Substitutions in a minibinder against nitrogen regulatory protein P-II

A tryptophan, the only one in the chain, stands out on a strand of the target, nitrogen regulatory protein P-II from Pseudomonadota. The structures and binding effects described here are all predictions, and nothing has been measured.

Target sequence: MTTPATKISIVAERFLLPQIERVLEAERVSGYSIFPGGGKGAHGIHPVDGASLVREFSIVKLEAVILDRPAAERIAEALARESFQRHSGIVWLESVEVVRAEKF

Starting binder, 74 residues: HDDDDAPPKRLVFAFVGGHTLRIVVRRGRATATVDGRPLPITATTLRAAVRRALRRLFPDDPDFAFDLDLALPN

Here is the predicted structure of the unmutated complex.
């Protein structure tokens, strides 16, 4: 059996991770996956004085499957408005079907 | 057939360079707004739509976009 759901995907600089997690948890998201990333052109690089460089604080990607589409939309809007105010972050939603629907 | 219903849409919110970008892809068509105003783009996939929207917003800074090939679905 499959159940319709919404997959939320978030790519952001790693230092934003605690704030992203708080937004997810406020909407009672029960589980999410975190994928560490390193990327070309990571825009979190700002050598305040050239002391640190460059590729270690890389991008992270988070994914979660959320049954409540309105909750997923609230999360996406909150992240876009509150967590990604000055720097790069992207969040997107996709309609998916999940096979393991018992949890939902 | 995929046009009879209100099919699920792919939705992107991005906050980039002080702008809020909203992209919806539905039935192979993309629509985009920036800070609530329409941004004309031609795209059929989410990746293409985001890429083109960012290029329109930041034509002088292509590195401003993330490495979207790794992050976004088609």

The starting design has no reliable predicted placement on the target. It is the current lead at the outset, and each trial makes its substitutions in the lead of the moment.

Trial 1. A to W at position 65 is predicted to leave binding about the same. The new indole, in a binder loop, only grazes target S88. A large hydrophobic ring probably needs more surface than this to contribute. The starting design remains the current lead.

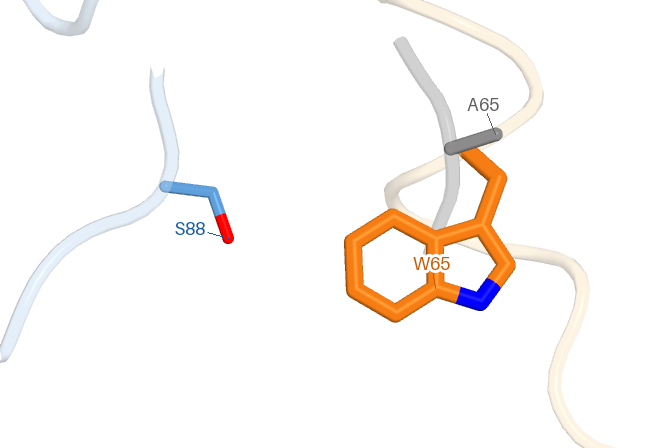
Position 65, A to W, near target S88, with the old side chain in gray, the new one in orange and target residues in blue. Each close-up shows one of several predicted models, with close polar atoms joined by dashes; the text goes by what most predictions agree on, which may be fewer bonds.

Trial 2. With A to L at position 71, the design is predicted to bind better. It now has a defined pose, in which L71, in the binder's second helix, packs against target V11 and makes a backbone hydrogen bond to target K61. Leucine plausibly reaches a nonpolar surface that alanine is too short to cover. This variant becomes the current lead.

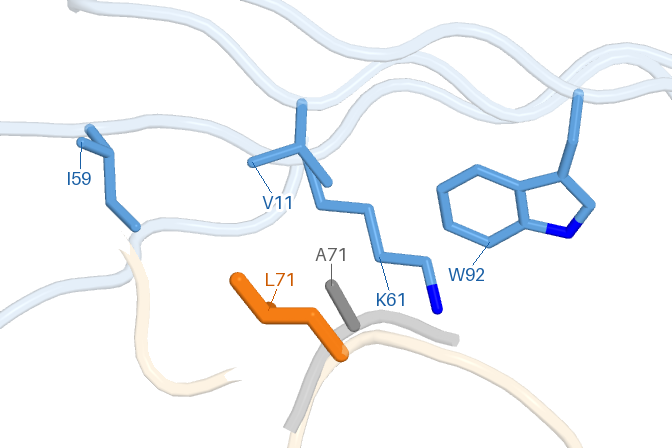
Position 71, A to L, with target V11, I59, K61 and W92.

Trial 3. V to H at position 16 is expected to hurt. The valine, in the binder's first strand, only brushes target S88, yet with histidine the pose becomes uncertain. So slight a contact does not explain the loss, though histidine may suit the strand less well than a beta-branched residue. Valine stays.

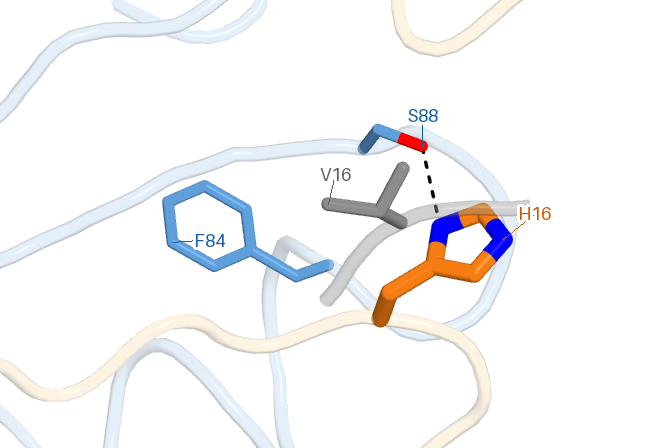
Position 16, V to H, with target F84 and S88.

Trial 4. Combining P to N at position 8, K to R at position 9 and V to N at position 12 gives a predicted loss. In the current lead, binder P8 lies lightly against target R69 and S95, binder K9 pairs its backbone with target S95, and binder V12 packs on the tryptophan, target W92. The variant has no dependable pose and is dropped. A polar amide against the indole is a plausible cause, but the substitutions cannot be separated.

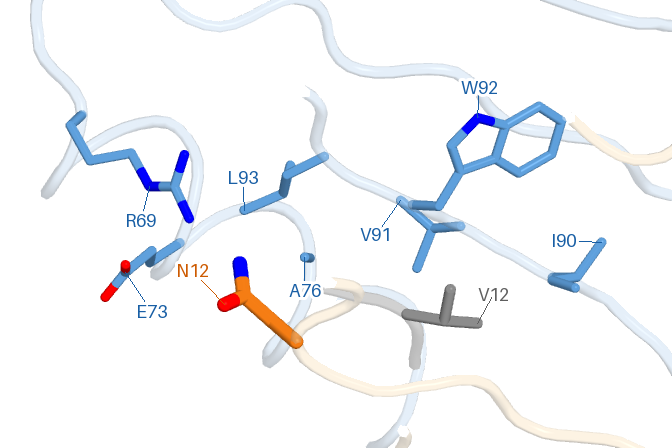
Position 12, V to N, laid onto the earlier design's pose, with target residues including I90, V91, W92 and L93.

Trial 5. The variant with P to D at position 8, L to Y at position 46, F to K at position 64 and L to E at position 71 underperforms in silico. Binder P8 and F64 make only glancing contacts in the current lead, whereas L46, in the first helix, packs on target W92 and L71 on target V11. No clear pose survives. A carboxylate would suit V11 poorly, although any of these substitutions could contribute. None is kept.

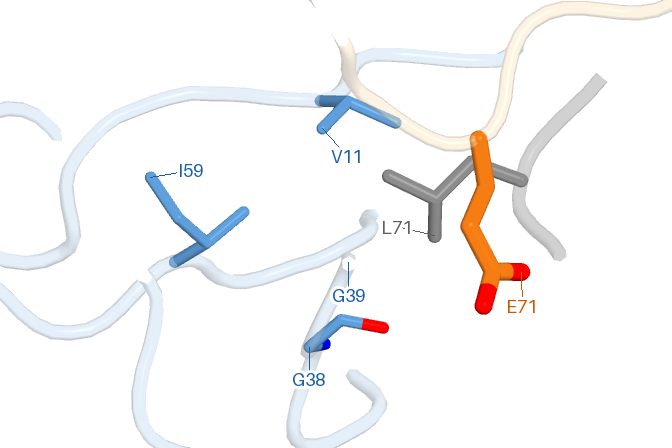
Position 71, L to E, with target V11, G38, G39 and I59.

Trial 6. L to E at position 72 is expected to make a weaker binder. This binder loop leucine rests on target I90 and W92, and with glutamate the model cannot place the binder reliably. The likely reason is that a charged group would have to shed water against a hydrophobic patch that offers no compensating charge. Leucine is retained.

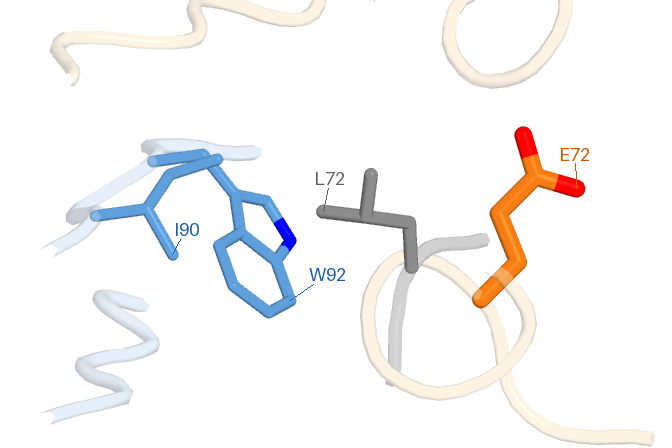
Position 72, L to E, laid onto the earlier design's pose, with target I90 and W92.

Trial 7. Together, L to Y at position 11, F to N at position 13 and F to E at position 15 are predicted to bind far worse. In the current lead, these positions in the binder's first strand form backbone hydrogen bonds with target L93, V91 and G89, respectively. Binder F13 also packs on target helix residues A76 and E77, and binder F15 on target F84, Q85 and R86. The variant loses its defined pose and is discarded. Backbone groups remain available, so lost nonpolar packing or a weaker tendency to form a strand may be responsible.

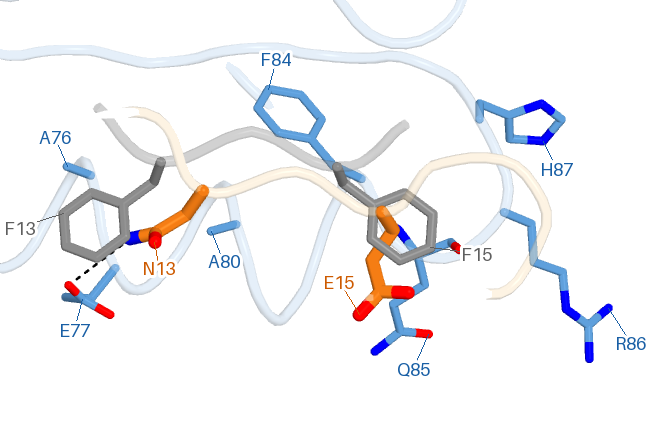
Position 13, F to N, and position 15, F to E, with target residues including A76, E77, A80 and F84.

Trial 8. L to P at position 71 is a predicted loss. The leucine's packing on target V11 and backbone hydrogen bond to target K61 give way to an uncertain pose. Proline has less reach and lacks an amide hydrogen, so it may both uncover V11 and distort the binder's helix. The current lead keeps L71.

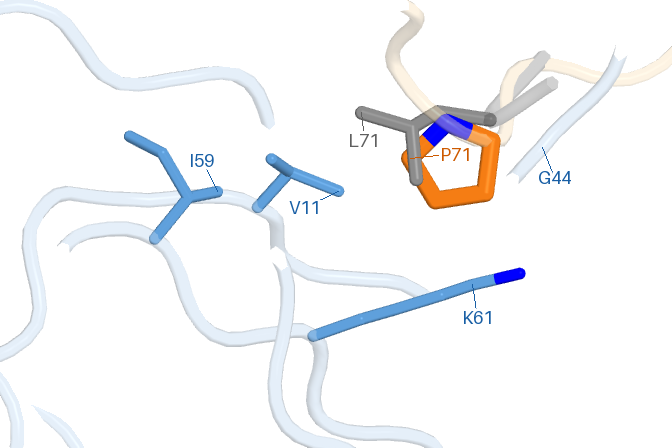
Position 71, L to P, with target V11, G44, I59 and K61.

Trial 9. After F to W at position 13, the design is predicted to bind worse. The phenylalanine fits against target A76 and E77 while its backbone pairs with target V91, but the tryptophan variant finds no settled placement. Both residues are aromatic, which suggests that the indole is too bulky for the space beside the target helix. The substitution is not carried forward.

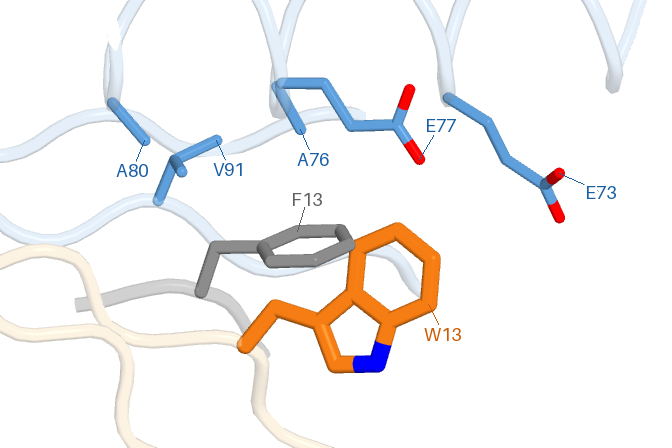
Position 13, F to W, with target E73, A76, E77, A80 and V91.

Trial 10. L to F at position 11, G to E at position 17, F to Q at position 66 and P to F at position 73 are jointly expected to hurt. In the current lead, binder L11 pairs with the backbone of target L93, and binder G17 skims target S88. Binder F66 covers target V11, A12, I59, S88 and G89, while binder P73 packs on target W92. The variant cannot be positioned with confidence and is set aside. Lost hydrophobic cover and added bulk are both possible causes.

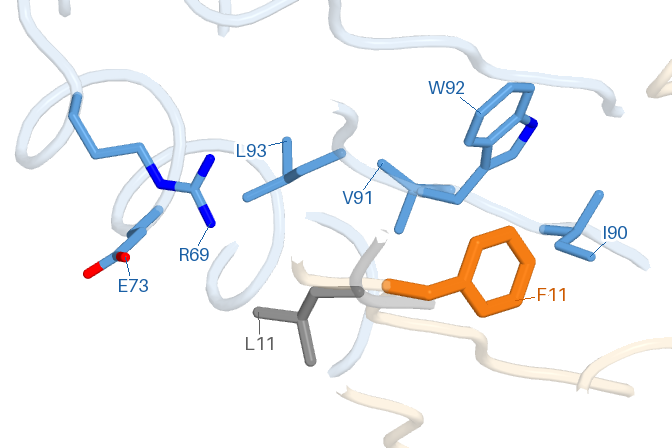
Position 11, L to F, with target residues including R69, E73, V91 and L93.

Trial 11. The combination of K to D at position 9, R to I at position 10 and T to R at position 20 outperforms the current lead in silico. Binder D9 preserves the backbone pairing with target S95. Binder I10 gives up the arginine's packing and salt bridge with target E94 and only lightly touches target W92, L93 and E94, so that ion pair appears dispensable. In the second strand, binder R20 hydrogen-bonds to the backbone of target A80, where threonine had no lasting contact. The pose also shifts: binder P8 gains a backbone hydrogen bond to target S95 and binder F15 reaches target H87, while binder F66 leaves target G89 and binder L72 leaves target I90. No single substitution can be credited, and all pass into the new lead.

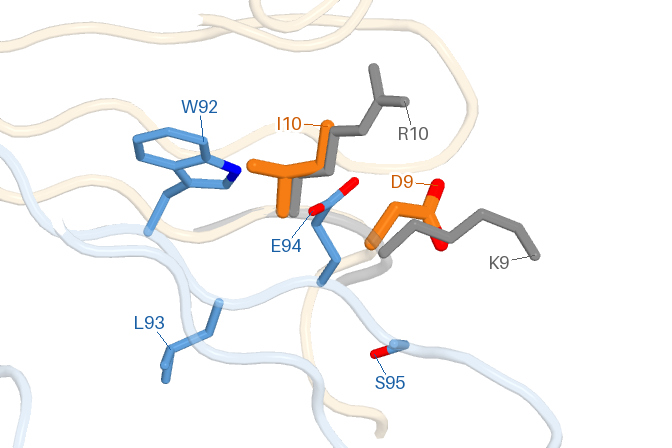
Position 9, K to D, and position 10, R to I, with target W92, L93, E94 and S95.

Trial 12. V to A at position 12 is expected to make a far stronger binder. Valine packs on target I90 and W92, and alanine on W92 alone. Elsewhere, binder I10 now packs on target E94 and binder L72 returns to target I90, while binder L11 loses its packing on target L93 and binder L71 its backbone hydrogen bond to target K61. These exchanges hardly account for so large a predicted gain. One reading is that a small nonpolar side chain lets its neighbors settle more comfortably around the indole. This is now the current lead.

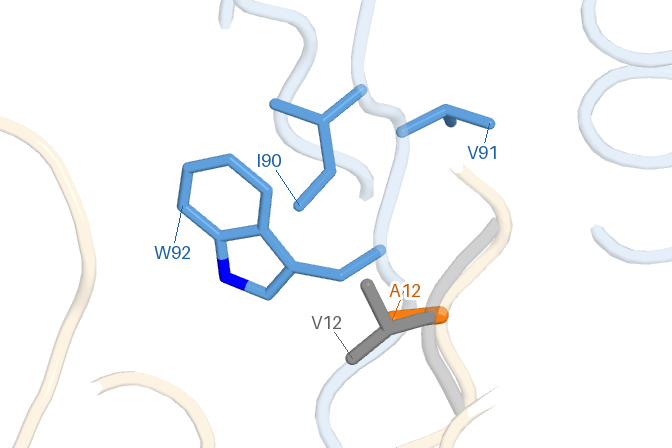
Position 12, V to A, with target I90, V91 and W92.

Trial 13. F to L at position 13, F to T at position 15 and F to A at position 66 leave predicted binding about level. Binder L13 keeps the packing on target A76, E77 and A80, losing that on V91. Binder T15 no longer covers target Q85, R86 and H87, but still packs on target F84 and adds a hydrogen bond to its backbone. Both positions retain their strand pairing. Position 66 has no persistent target contact with either side chain, and binder R20 loses a hydrogen bond it had been making to the backbone of target F84. Aromatic rings seem unnecessary here, but the current lead is unchanged.

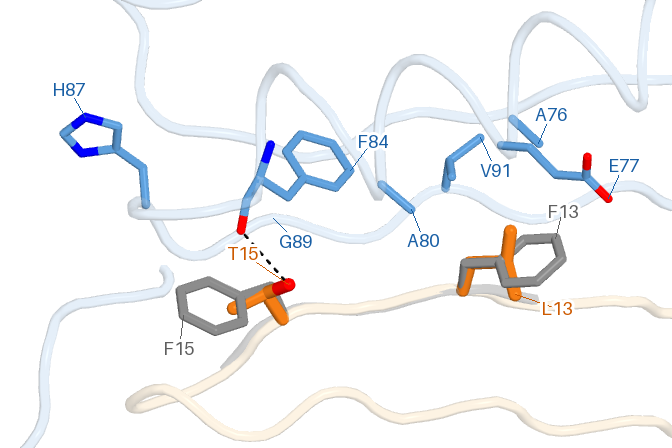
Position 13, F to L, and position 15, F to T, with target residues including A76, A80, F84 and V91.

Trial 14. F to L at position 13 and F to T at position 15, this time with H to R at position 19 and D to V at position 69, yield a predicted gain. Binder L13 and T15 make the same contacts as in trial 13, and binder R20 again loses its bond to target F84. Positions 19 and 69 make no consistent target contact before or after, but binder L68 now packs on target V11. The advantage over trial 13 could come from R19, V69 or keeping F66, perhaps through an effect on the binder's second helix. The whole set enters the current lead.

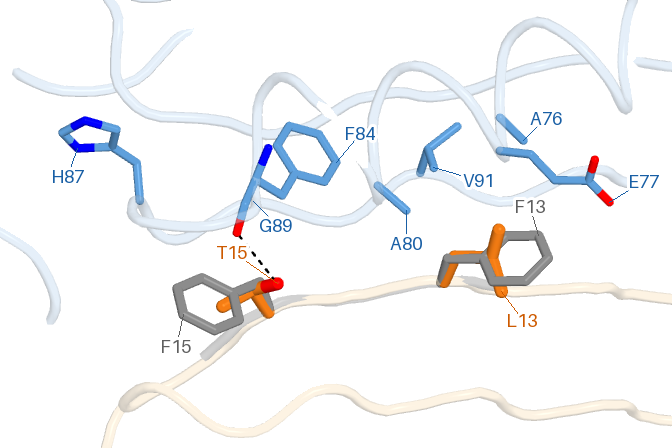
Position 13, F to L, and position 15, F to T, with target residues including E77, F84, H87 and G89.

Trial 15. V to I at position 16 is expected to make little difference. Like valine, isoleucine just skirts target S88. Both are beta-branched, unlike the histidine of trial 3, consistent with this position mainly supporting the binder's strand. Valine remains in the current lead.

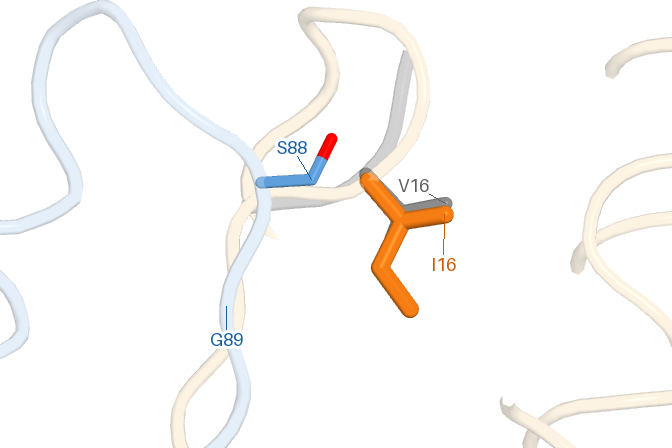
Position 16, V to I, with target S88 and G89.

Trial 16. L to M at position 46 underperforms in silico. Leucine packs on target W92, while methionine touches both W92 and I90. The added contact does not explain the predicted loss; the flexible chain may cost more to order, or fit less snugly than branched leucine. L46 is kept.

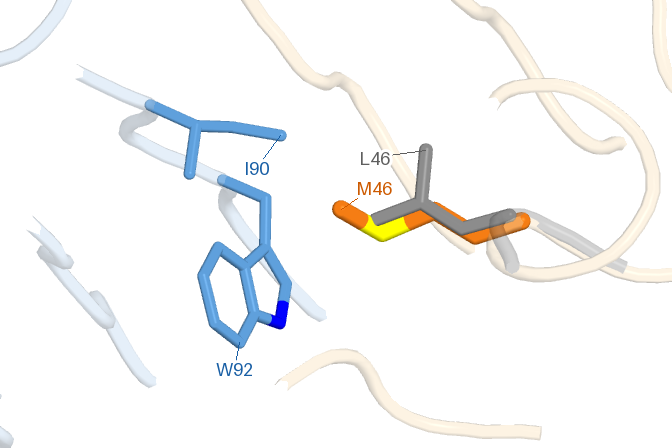
Position 46, L to M, with target I90 and W92.

The best design overall is that of trial 14. It is predicted to bind far better than the start, with a confidently modelled interface, and carries the substitutions from trials 2, 11, 12 and 14.

Final sequence: HDDDDAPPDILALATVGGRRLRIVVRRGRATATVDGRPLPITATTLRAAVRRALRRLFPDDPDFAFDLVLLLPN

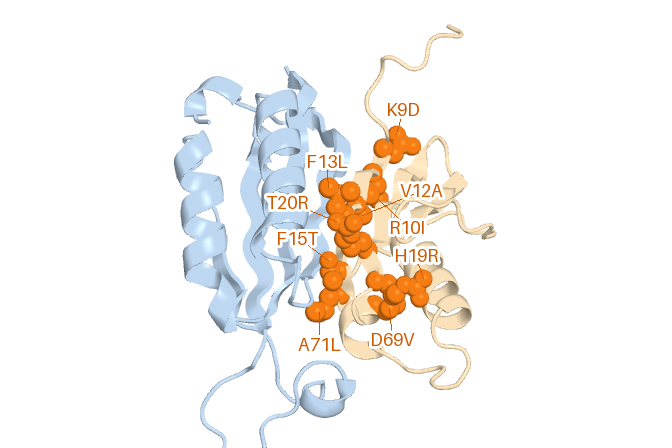
The final complex, with the target in pale blue, the binder in pale orange and side chains that differ from the start as orange spheres.

For this target, the predictions favor a binder strand whose positions 9, 11, 13 and 15 pair through their backbones with target S95, L93, V91 and G89. They also favor a nonpolar cluster around target W92 and I90, supplied by binder I10, A12, A14, L46, L72 and P73. Position 12 does best small, and position 46 prefers leucine to methionine. Binder L68 and L71 cover target V11. Beside the target helix, position 13 accepts leucine or phenylalanine, while threonine at position 15 can both pack on target F84 and hydrogen-bond to its backbone.

The predictions argue against glutamate at binder position 72, proline at 71, tryptophan at 13 and histidine at 16. Polar replacements at positions 12, 13 and 71 also look unfavorable, though they appear only in combinations. Backbone pairing and well-fitted nonpolar side chains are expected to matter more than added bulk or a salt bridge to target E94.